Student: The target is a bacterial RsbT co-antagonist protein, RsbRD N-terminal domain-containing protein.

Target sequence: MAAKKSASAAIPPKERERFEECVAGIRSFLELWTQFYWAFRHAFLGEPVTSQSEYQFLQMKSEVARRHQFLFEQLGDLYINGGLLTDLLRMIVNLEKVSKTQKDNYHKIEKFWHMVFLNLQDTLISIQFRLDQEDKQ

Starting nanobody, numbered sequentially: QVQLVEYGGGSVQAGGYLRLSCVASGSSFSLLVLGWYRQAPGKERELVASITQSSKAFYADSVKGRFTISRDNAKNTVYLQMNSLKPEDTAVYYCAAWNVFNPGEKYWGQGTQVTVSS

Here is the predicted structure of the unmutated complex.
């Protein structure tokens, strides 16, 4: 234990398990992120916003925030540009406001959404690269 | 579906440089993660560098600061600029490509030999 820890770039077994959990978490988070997109896009395109759809959307925002915090806590610097996700959540207050958003502002929201999507993929690859370095032996 | 061909290998003196290129055939290059692996005699193949669809690059510690990976999606080409070469960099270098969601299903080139003499 001691000699490996002092000299090695290798990932300890418990840290490896944590990173593998984060890989699985990011895969499912990307699915949620896509659902999040369609929820606010449907509102922008004129789908009626109801109390039920607002409730479901706020639950989705809460789940997104929870998964963001988990990644921040588990990955630190390996979590690429995670602050952008927080900025996007502030831009999307609720479905009613999205439904009344000007076209240019909505396209900005879509741009930020796509940037976060790419950052999550980059984070996934960052972890996979780190795990692959341990497996090279 | 994707074929990869490496170019640019050769022999150089320690401290020298080489630039590898890998040209892909196929319509989905811009959607792939790209990487360079190497395999020295008697050793297992190891990941040296990778680059994402958004051009974010990652490097093994042994090459960080000396090697640079880049991609040109218009030419379906990934590059590895290798500077300050050491005898320990001697290996067959392989280009690889994969979908971010299926990293176990890689496309591989045939490899190009890099030899760094003292």
């Amino acid at each position: 234990m001691a000699a490996k820890k002092s000299a090695s770039a290798a990932i300890p077994p418990k840290e490896r398990e944590r990173f593998e959990e984060c890989v699985a978490g990011i895969r499912s988070f990307l699915e949620l992120w896509t659902q999040f997109y369609w929820a606010f896009r449907h509102a922008f395109l004129g789908e009626p916003v109801t109390s039920q759809s607002e409730y479901q959307f706020l639950q989705m925002k809460s789940e997104v925030a929870r998964r963001h915090q988990f990644l921040f806590e588990q990955l630190g610097d390996l979590y690429i540009n995670g602050g952008l996700l927080t900025d996007l959540l502030r831009m999307i207050v609720n479905l009613e406001k999205v439904s009344k958003t000007q076209k240019d502002n909505y396209h900005k929201i879509e741009k930020f959404w796509h940037m976060v999507f790419l950052n999550l993929q980059d984070t996934l690859i960052s972890i996979q690269f780190r795990l692959d370095q341990e497996d090279k032996q | 579906q994707v074929q990869l061909v490496e170019y640019g290998g050769g022999s150089v003196q320690a401290g020298g440089y080489l630039r590898l290129s890998c040209v892909a055939s196929g319509s989905s290059f811009s959607l792939l993660v790209l990487g360079w692996y190497r395999q020295a005699p008697g050793k297992e193949r190891e990941l040296v560098a990778s680059i994402t669809q958004s051009s974010k690059a990652f490097y093994a510690d042994s090459v960080k600061g000396r090697f640079t990976i880049s991609r040109d999606n218009a030419k379906n080409t990934v590059y590895l600029q290798m500077n300050s070469l050491k005898p320990e960099d001697t290996a067959v270098y392989y280009c690889a490509a994969w979908n971010v969601f299926n990293p176990g299903e890689k496309y591989w080139g045939q490899g190009t030999q890099v030899t760094v003499s003292s």

Tutor: Every structure and effect here comes from a computer prediction, not a measurement.

Student: What does F101R do in the nanobody's CDR3?

Tutor: The modelled interface deteriorates sharply. The binder's Phe101 rests against Leu30 in a target helix, whereas the arginine mutant has no reliable placement. A charged side chain is probably a poor partner for that leucine.

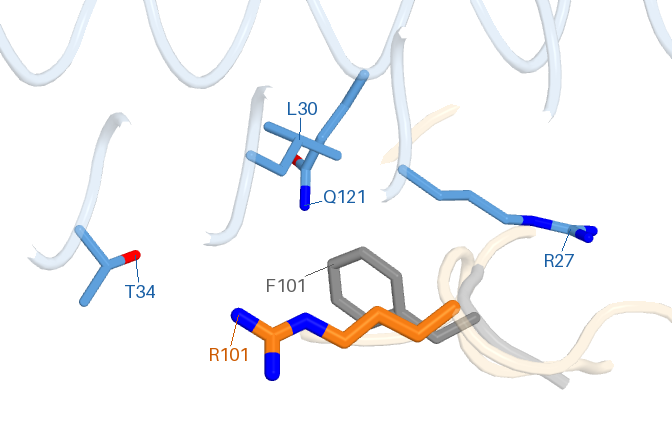
F101R near Arg27, Leu30 and Gln121, with the old side chain gray, the new one orange and target residues blue. Only one of the repeated predictions is pictured each time, with dashes for its possible hydrogen bonds; a bond that most other predictions lack is treated as absent in the text.

Student: What about Q53P, in CDR2?

Tutor: The modelled interface improves, making this mutant the incumbent. Gln53 only grazes the target's Gln121, while proline brushes both Gln121 and Ile125. Elsewhere, the binder's Phe101 gains contact with the target's Arg27. Proline restricts the backbone, so it may help by shaping the loop.

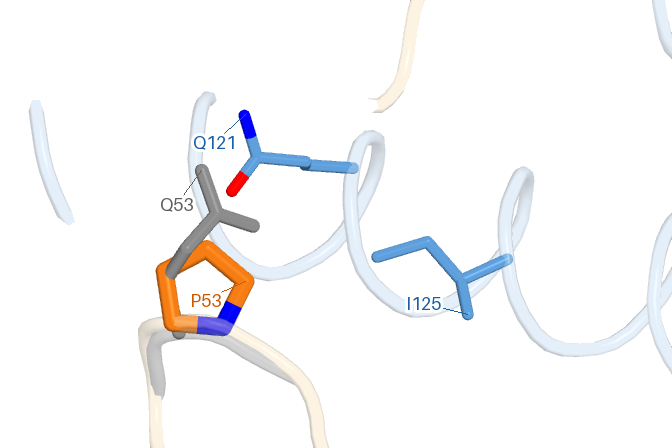
Q53P with the target's Gln121 and Ile125.

Student: And T52S, next door?

Tutor: This improves the modelled interface and is carried forward with Pro53. Thr52 hydrogen-bonds to the target's Asp122 and presses against both Asp122 and Ile125. Serine keeps the bond with less packing, which suggests that threonine's extra methyl group crowds the site.

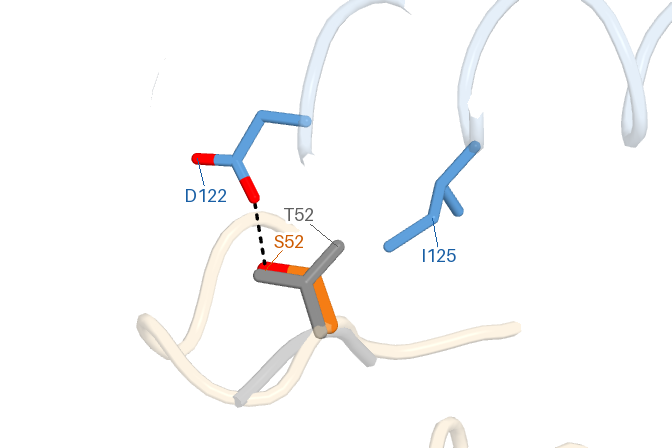
T52S beside the target's Asp122 and Ile125.

Student: How does S50D fare, at the start of CDR2?

Tutor: There is a large deterioration in the modelled interface. Ser50 lies against the target's Phe129, but with aspartate the binder finds no dependable pose. Burying a negative charge beside an aromatic ring is likely to be costly.

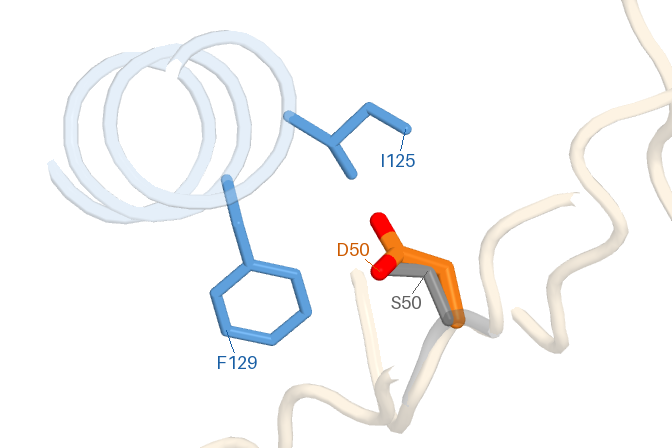
S50D overlaid on the incumbent's pose, with the target's Ile125 and Phe129.

Student: What happens with F58I, also in CDR2?

Tutor: The modelled interface deteriorates. Phe58 covers Ile125, Ser126 and Phe129 on a target helix, and isoleucine reaches all three too. The contacts alone don't explain the loss, though a branched chain may fit less snugly than a flat ring.

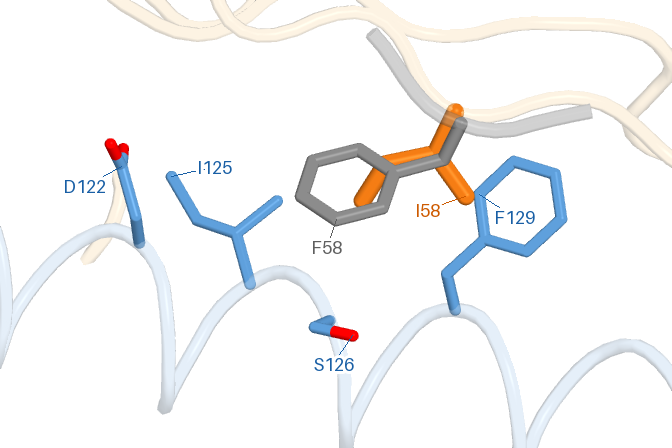
F58I with the target's Ile125, Ser126 and Phe129.

Student: What does S52A do?

Tutor: It leaves the modelled interface about the same, so serine stays. Alanine gives up the hydrogen bond to the target's Asp122 and only skims that residue and Ile125. Being small apparently matters more here than making the bond.

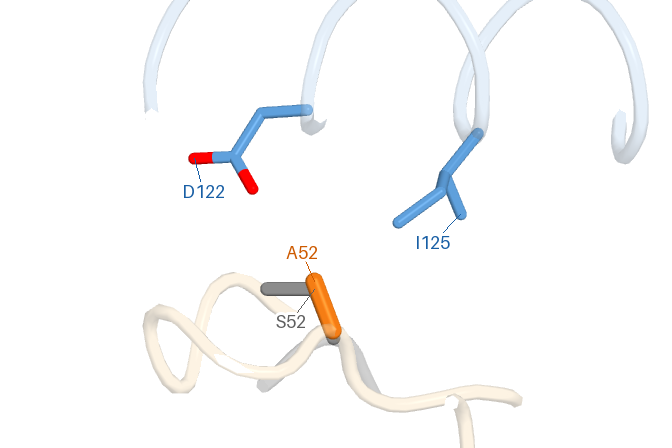
S52A next to the target's Asp122 and Ile125.

Student: And F58R?

Tutor: With arginine, the modelled interface deteriorates badly. It keeps phenylalanine's three target neighbours and even adds a hydrogen bond to the backbone of Asp122. That bond may not repay the cost of laying a long, charged chain across Ile125 and Phe129.

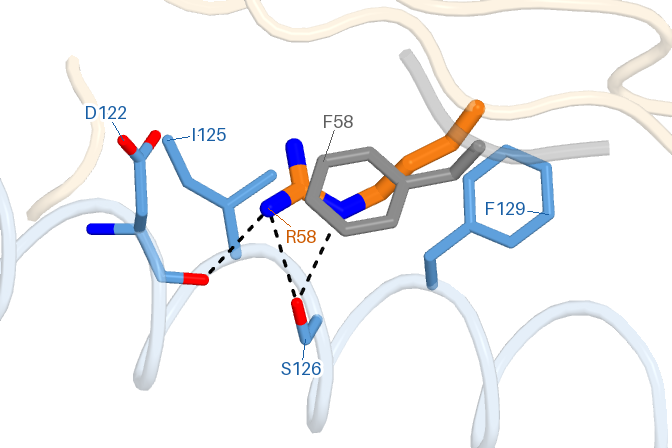
F58R among the target's Asp122, Ile125, Ser126 and Phe129.

Student: What is the effect of S52K?

Tutor: The modelled interface deteriorates steeply. Serine's hydrogen bond to the target's Asp122 is replaced by no trustworthy arrangement at all. Lysine could in principle pair with that aspartate, but it is probably too long for the space.

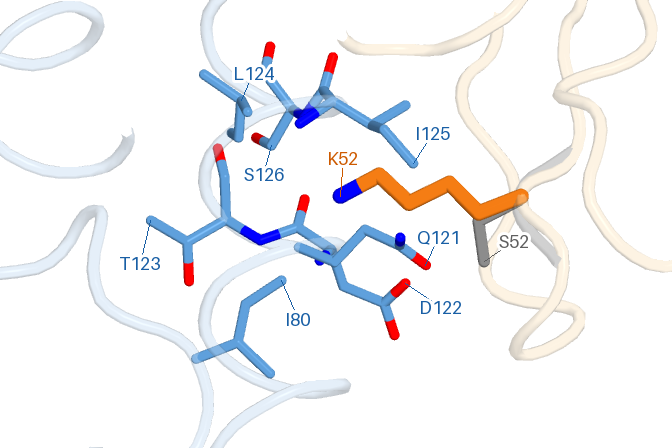
S52K overlaid on the incumbent's pose, with the target's Gln121, Asp122 and Ile125.

Student: And S52L?

Tutor: This too brings a large deterioration of the modelled interface. Leucine cannot make serine's bond to Asp122, and the binder's position becomes uncertain. Since alanine is tolerated while lysine and leucine are not, bulk is the likely problem.

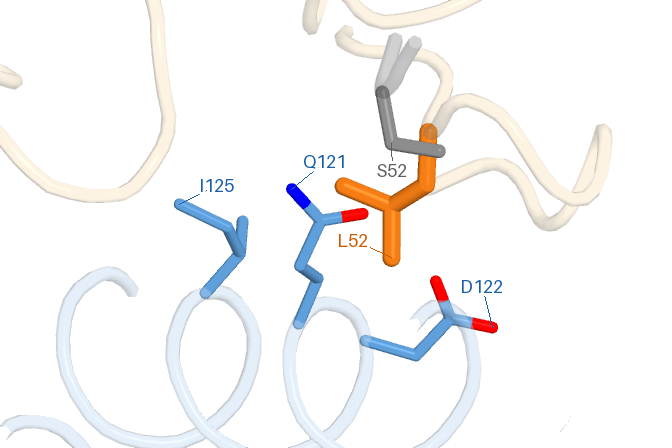
S52L near the target's Gln121, Asp122 and Ile125.

Student: What comes of F58V?

Tutor: The modelled interface deteriorates greatly. Of phenylalanine's three partners on the target, valine retains only Phe129. It seems too short to span the patch, and it has no polar group to compensate.

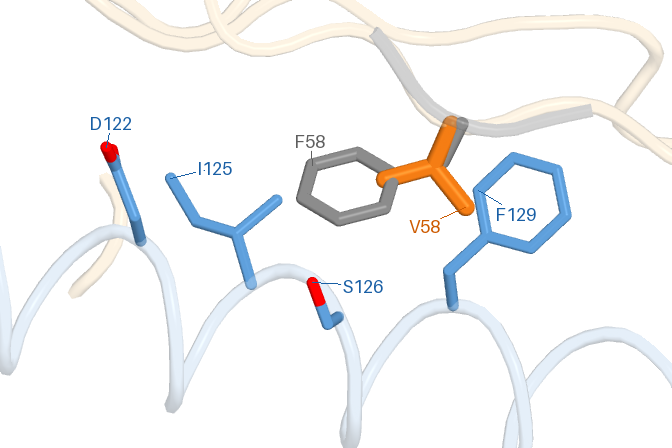
F58V with the target's Ile125, Ser126 and Phe129.

Student: How about K56W, in CDR2?

Tutor: That deteriorates the modelled interface severely. Lys56 lies against Ile80, in a target loop, and the helical Asp122, whereas tryptophan yields no credible pose. The rigid ring may not fit, or the positive charge near Asp122 may be missed; this mutant cannot separate the two.

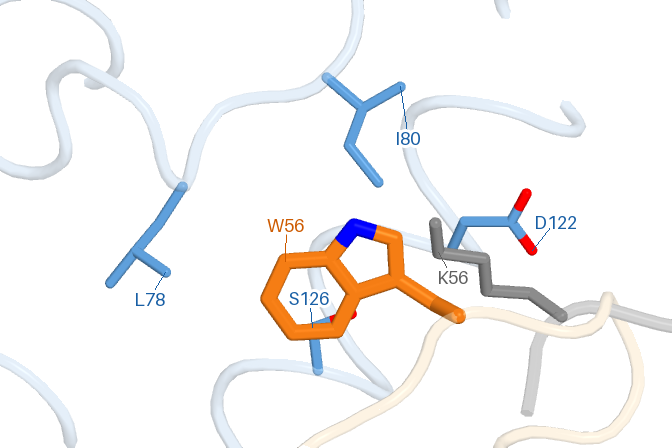
K56W near the target's Ile80 and Asp122.

Student: What does V100P do in CDR3?

Tutor: The modelled interface improves, and the new incumbent carries T52S+Q53P+V100P. Val100 touches the target's Gln121, Leu124 and Ile125, and its backbone hydrogen-bonds to Gln128. Proline keeps all of this except the Leu124 contact. With nothing added, the gain plausibly comes from a stiffer loop.

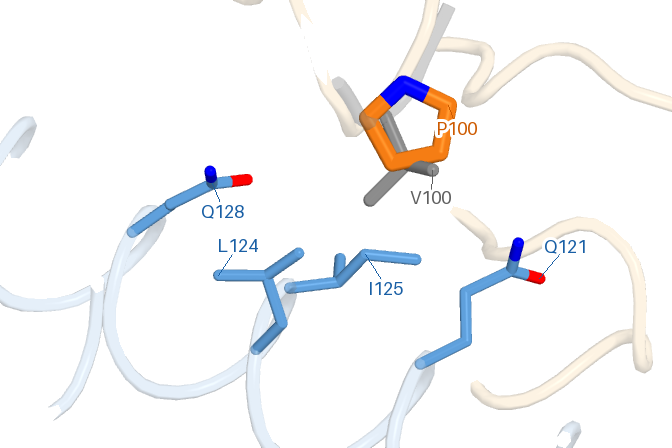
V100P with the target's Gln121, Leu124, Ile125 and Gln128.

Student: What about S50Y?

Tutor: The modelled interface is essentially unchanged, and Ser50 is retained. Tyrosine reaches beyond the target's Phe129 to Ile125 and Asp132, hydrogen-bonding to the latter. Meanwhile, the binder's framework residue Leu47 loses its backbone hydrogen bond to the target's Gln133, so gains and losses may cancel.

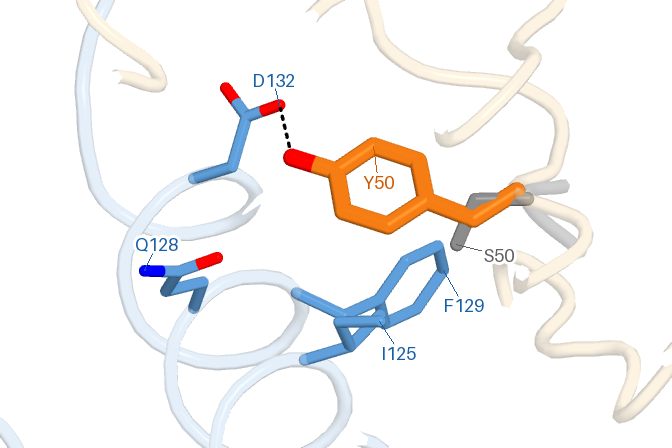
S50Y with the target's Ile125, Phe129 and Asp132.

Student: And S50L?

Tutor: Again the modelled interface holds about level, and the incumbent stands. Leucine adds the target's Ile125 to the existing Phe129 contact, but Pro103 in CDR3 parts from the target's Gln128. Position 50 seems to accept larger neutral residues without profiting from them.

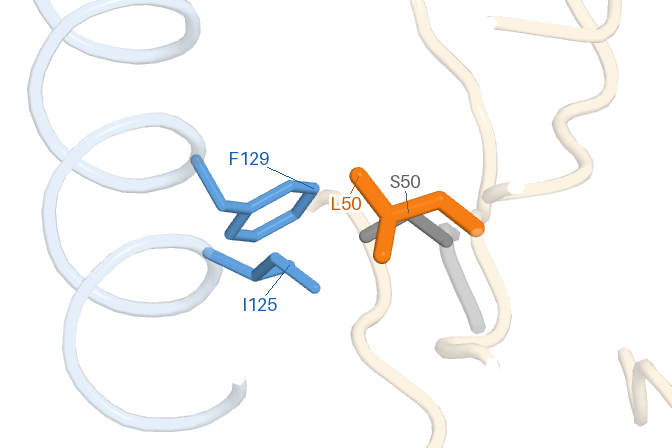
S50L beside the target's Ile125 and Phe129.

Student: How does F58Y do?

Tutor: It makes the modelled interface deteriorate. Tyrosine preserves the contacts with the target's Ile125, Ser126 and Phe129 and, like arginine, adds a hydrogen bond to the Asp122 backbone. Making room for the hydroxyl may shift the ring, though the contacts show no clear cause.

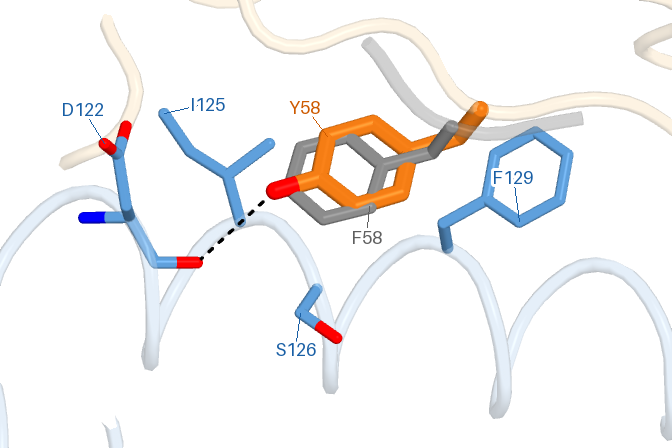
F58Y among the target's Asp122, Ile125, Ser126 and Phe129.

Student: What does F58V do now that Pro100 is present?

Tutor: The modelled interface still deteriorates heavily. Valine again keeps Phe129 while losing Ile125 and Ser126, and the binder's Pro103 also loses touch with the target's Gln128. The CDR3 edit does not make up for the missing ring.

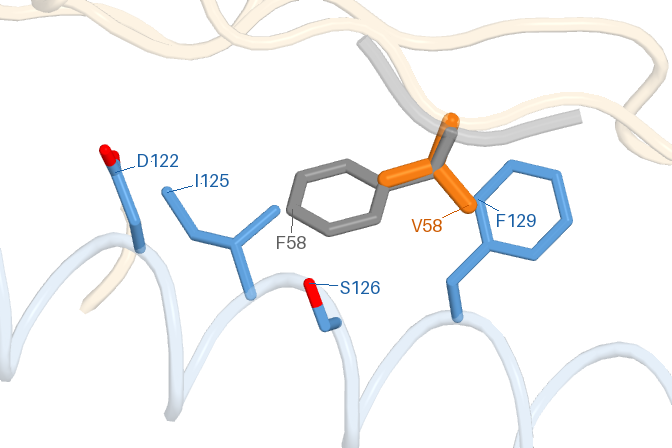
F58V in the Pro100 design, with the target's Ile125, Ser126 and Phe129.

Student: What happens with S50R?

Tutor: The result is a large deterioration in the modelled interface. Arginine keeps serine's contact with the target's Phe129 and forms a salt bridge with Asp132. However, the binder's Leu47 loses both its Asp132 contact and its backbone bond to Gln133, and Pro103 leaves Gln128. Taken with aspartate, this suggests that neither charge suits position 50.

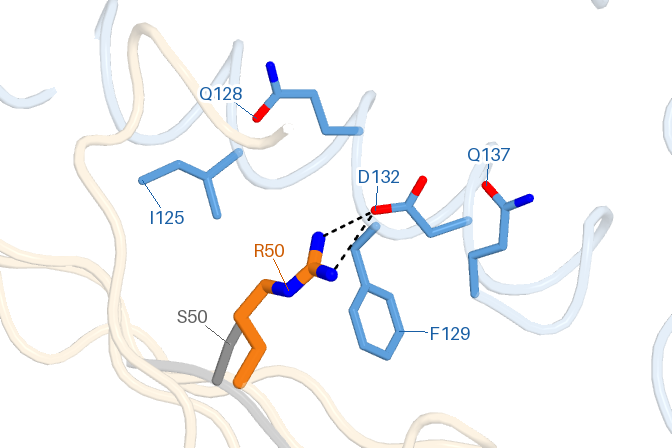
S50R with the target's Gln128, Phe129 and Asp132.

Student: And F58D?

Tutor: The modelled interface stays much the same, so Phe58 remains. Aspartate loses the target's Ile125 but still touches Ser126 and Phe129, and it hydrogen-bonds to Ser126. That bond may offset the lost packing, so an aromatic ring is not the only workable choice here.

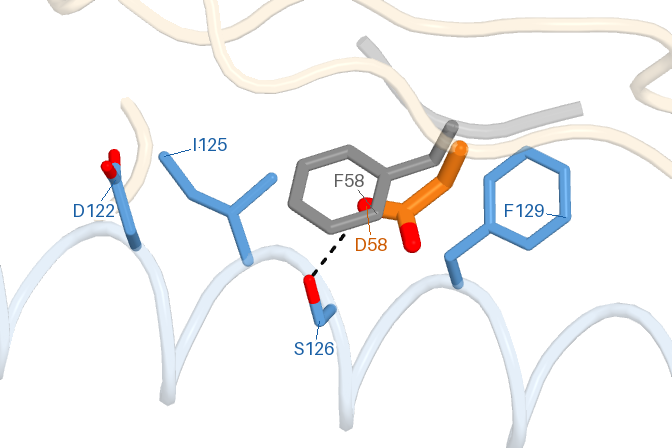
F58D with the target's Ile125, Ser126 and Phe129.

Student: Which design comes out best overall?

Tutor: The incumbent with T52S+Q53P+V100P. Its modelled interface improves greatly over the start and is predicted with confidence.

Final sequence: QVQLVEYGGGSVQAGGYLRLSCVASGSSFSLLVLGWYRQAPGKERELVASISPSSKAFYADSVKGRFTISRDNAKNTVYLQMNSLKPEDTAVYYCAAWNPFNPGEKYWGQGTQVTVSS

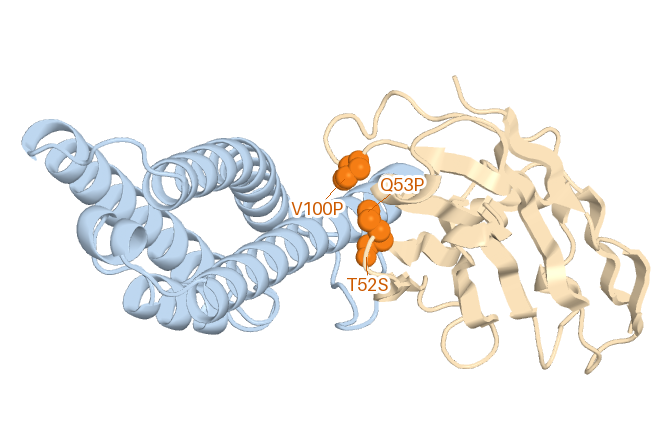
The whole final complex, with the target pale blue, the binder pale orange and the side chains that differ from the start as orange spheres.

Student: What does this target want from a binder?

Tutor: The predictions favor close coverage of its helical surface from Leu118 to Gln133. The target's Ile125 is met by the binder's Val33, Ser52, Phe58 and Pro100, and its Phe129 by Leu47, Ser50 and Phe58. The target's Asp122 takes hydrogen bonds from Ser52 and Ser54, with Lys56 alongside. The backbones of the binder's Leu47, Pro100 and Phe101 hydrogen-bond to Gln133, Gln128 and Arg27, respectively.

For side chains, the predictions favor a very small residue at 52, a neutral one at 50, and prolines at 53 and 100. Position 58 does best with phenylalanine or, about equally, aspartate. Lys56 and Phe101 look worth keeping, although each is compared with only one alternative.

They disfavor bulk at 52, charge at 50, tryptophan at 56, arginine at 58 or 101, and valine at 58, with isoleucine and tyrosine there costing less. In these models, an added hydrogen bond or salt bridge is no guarantee of a better interface, particularly when neighbouring contacts are lost.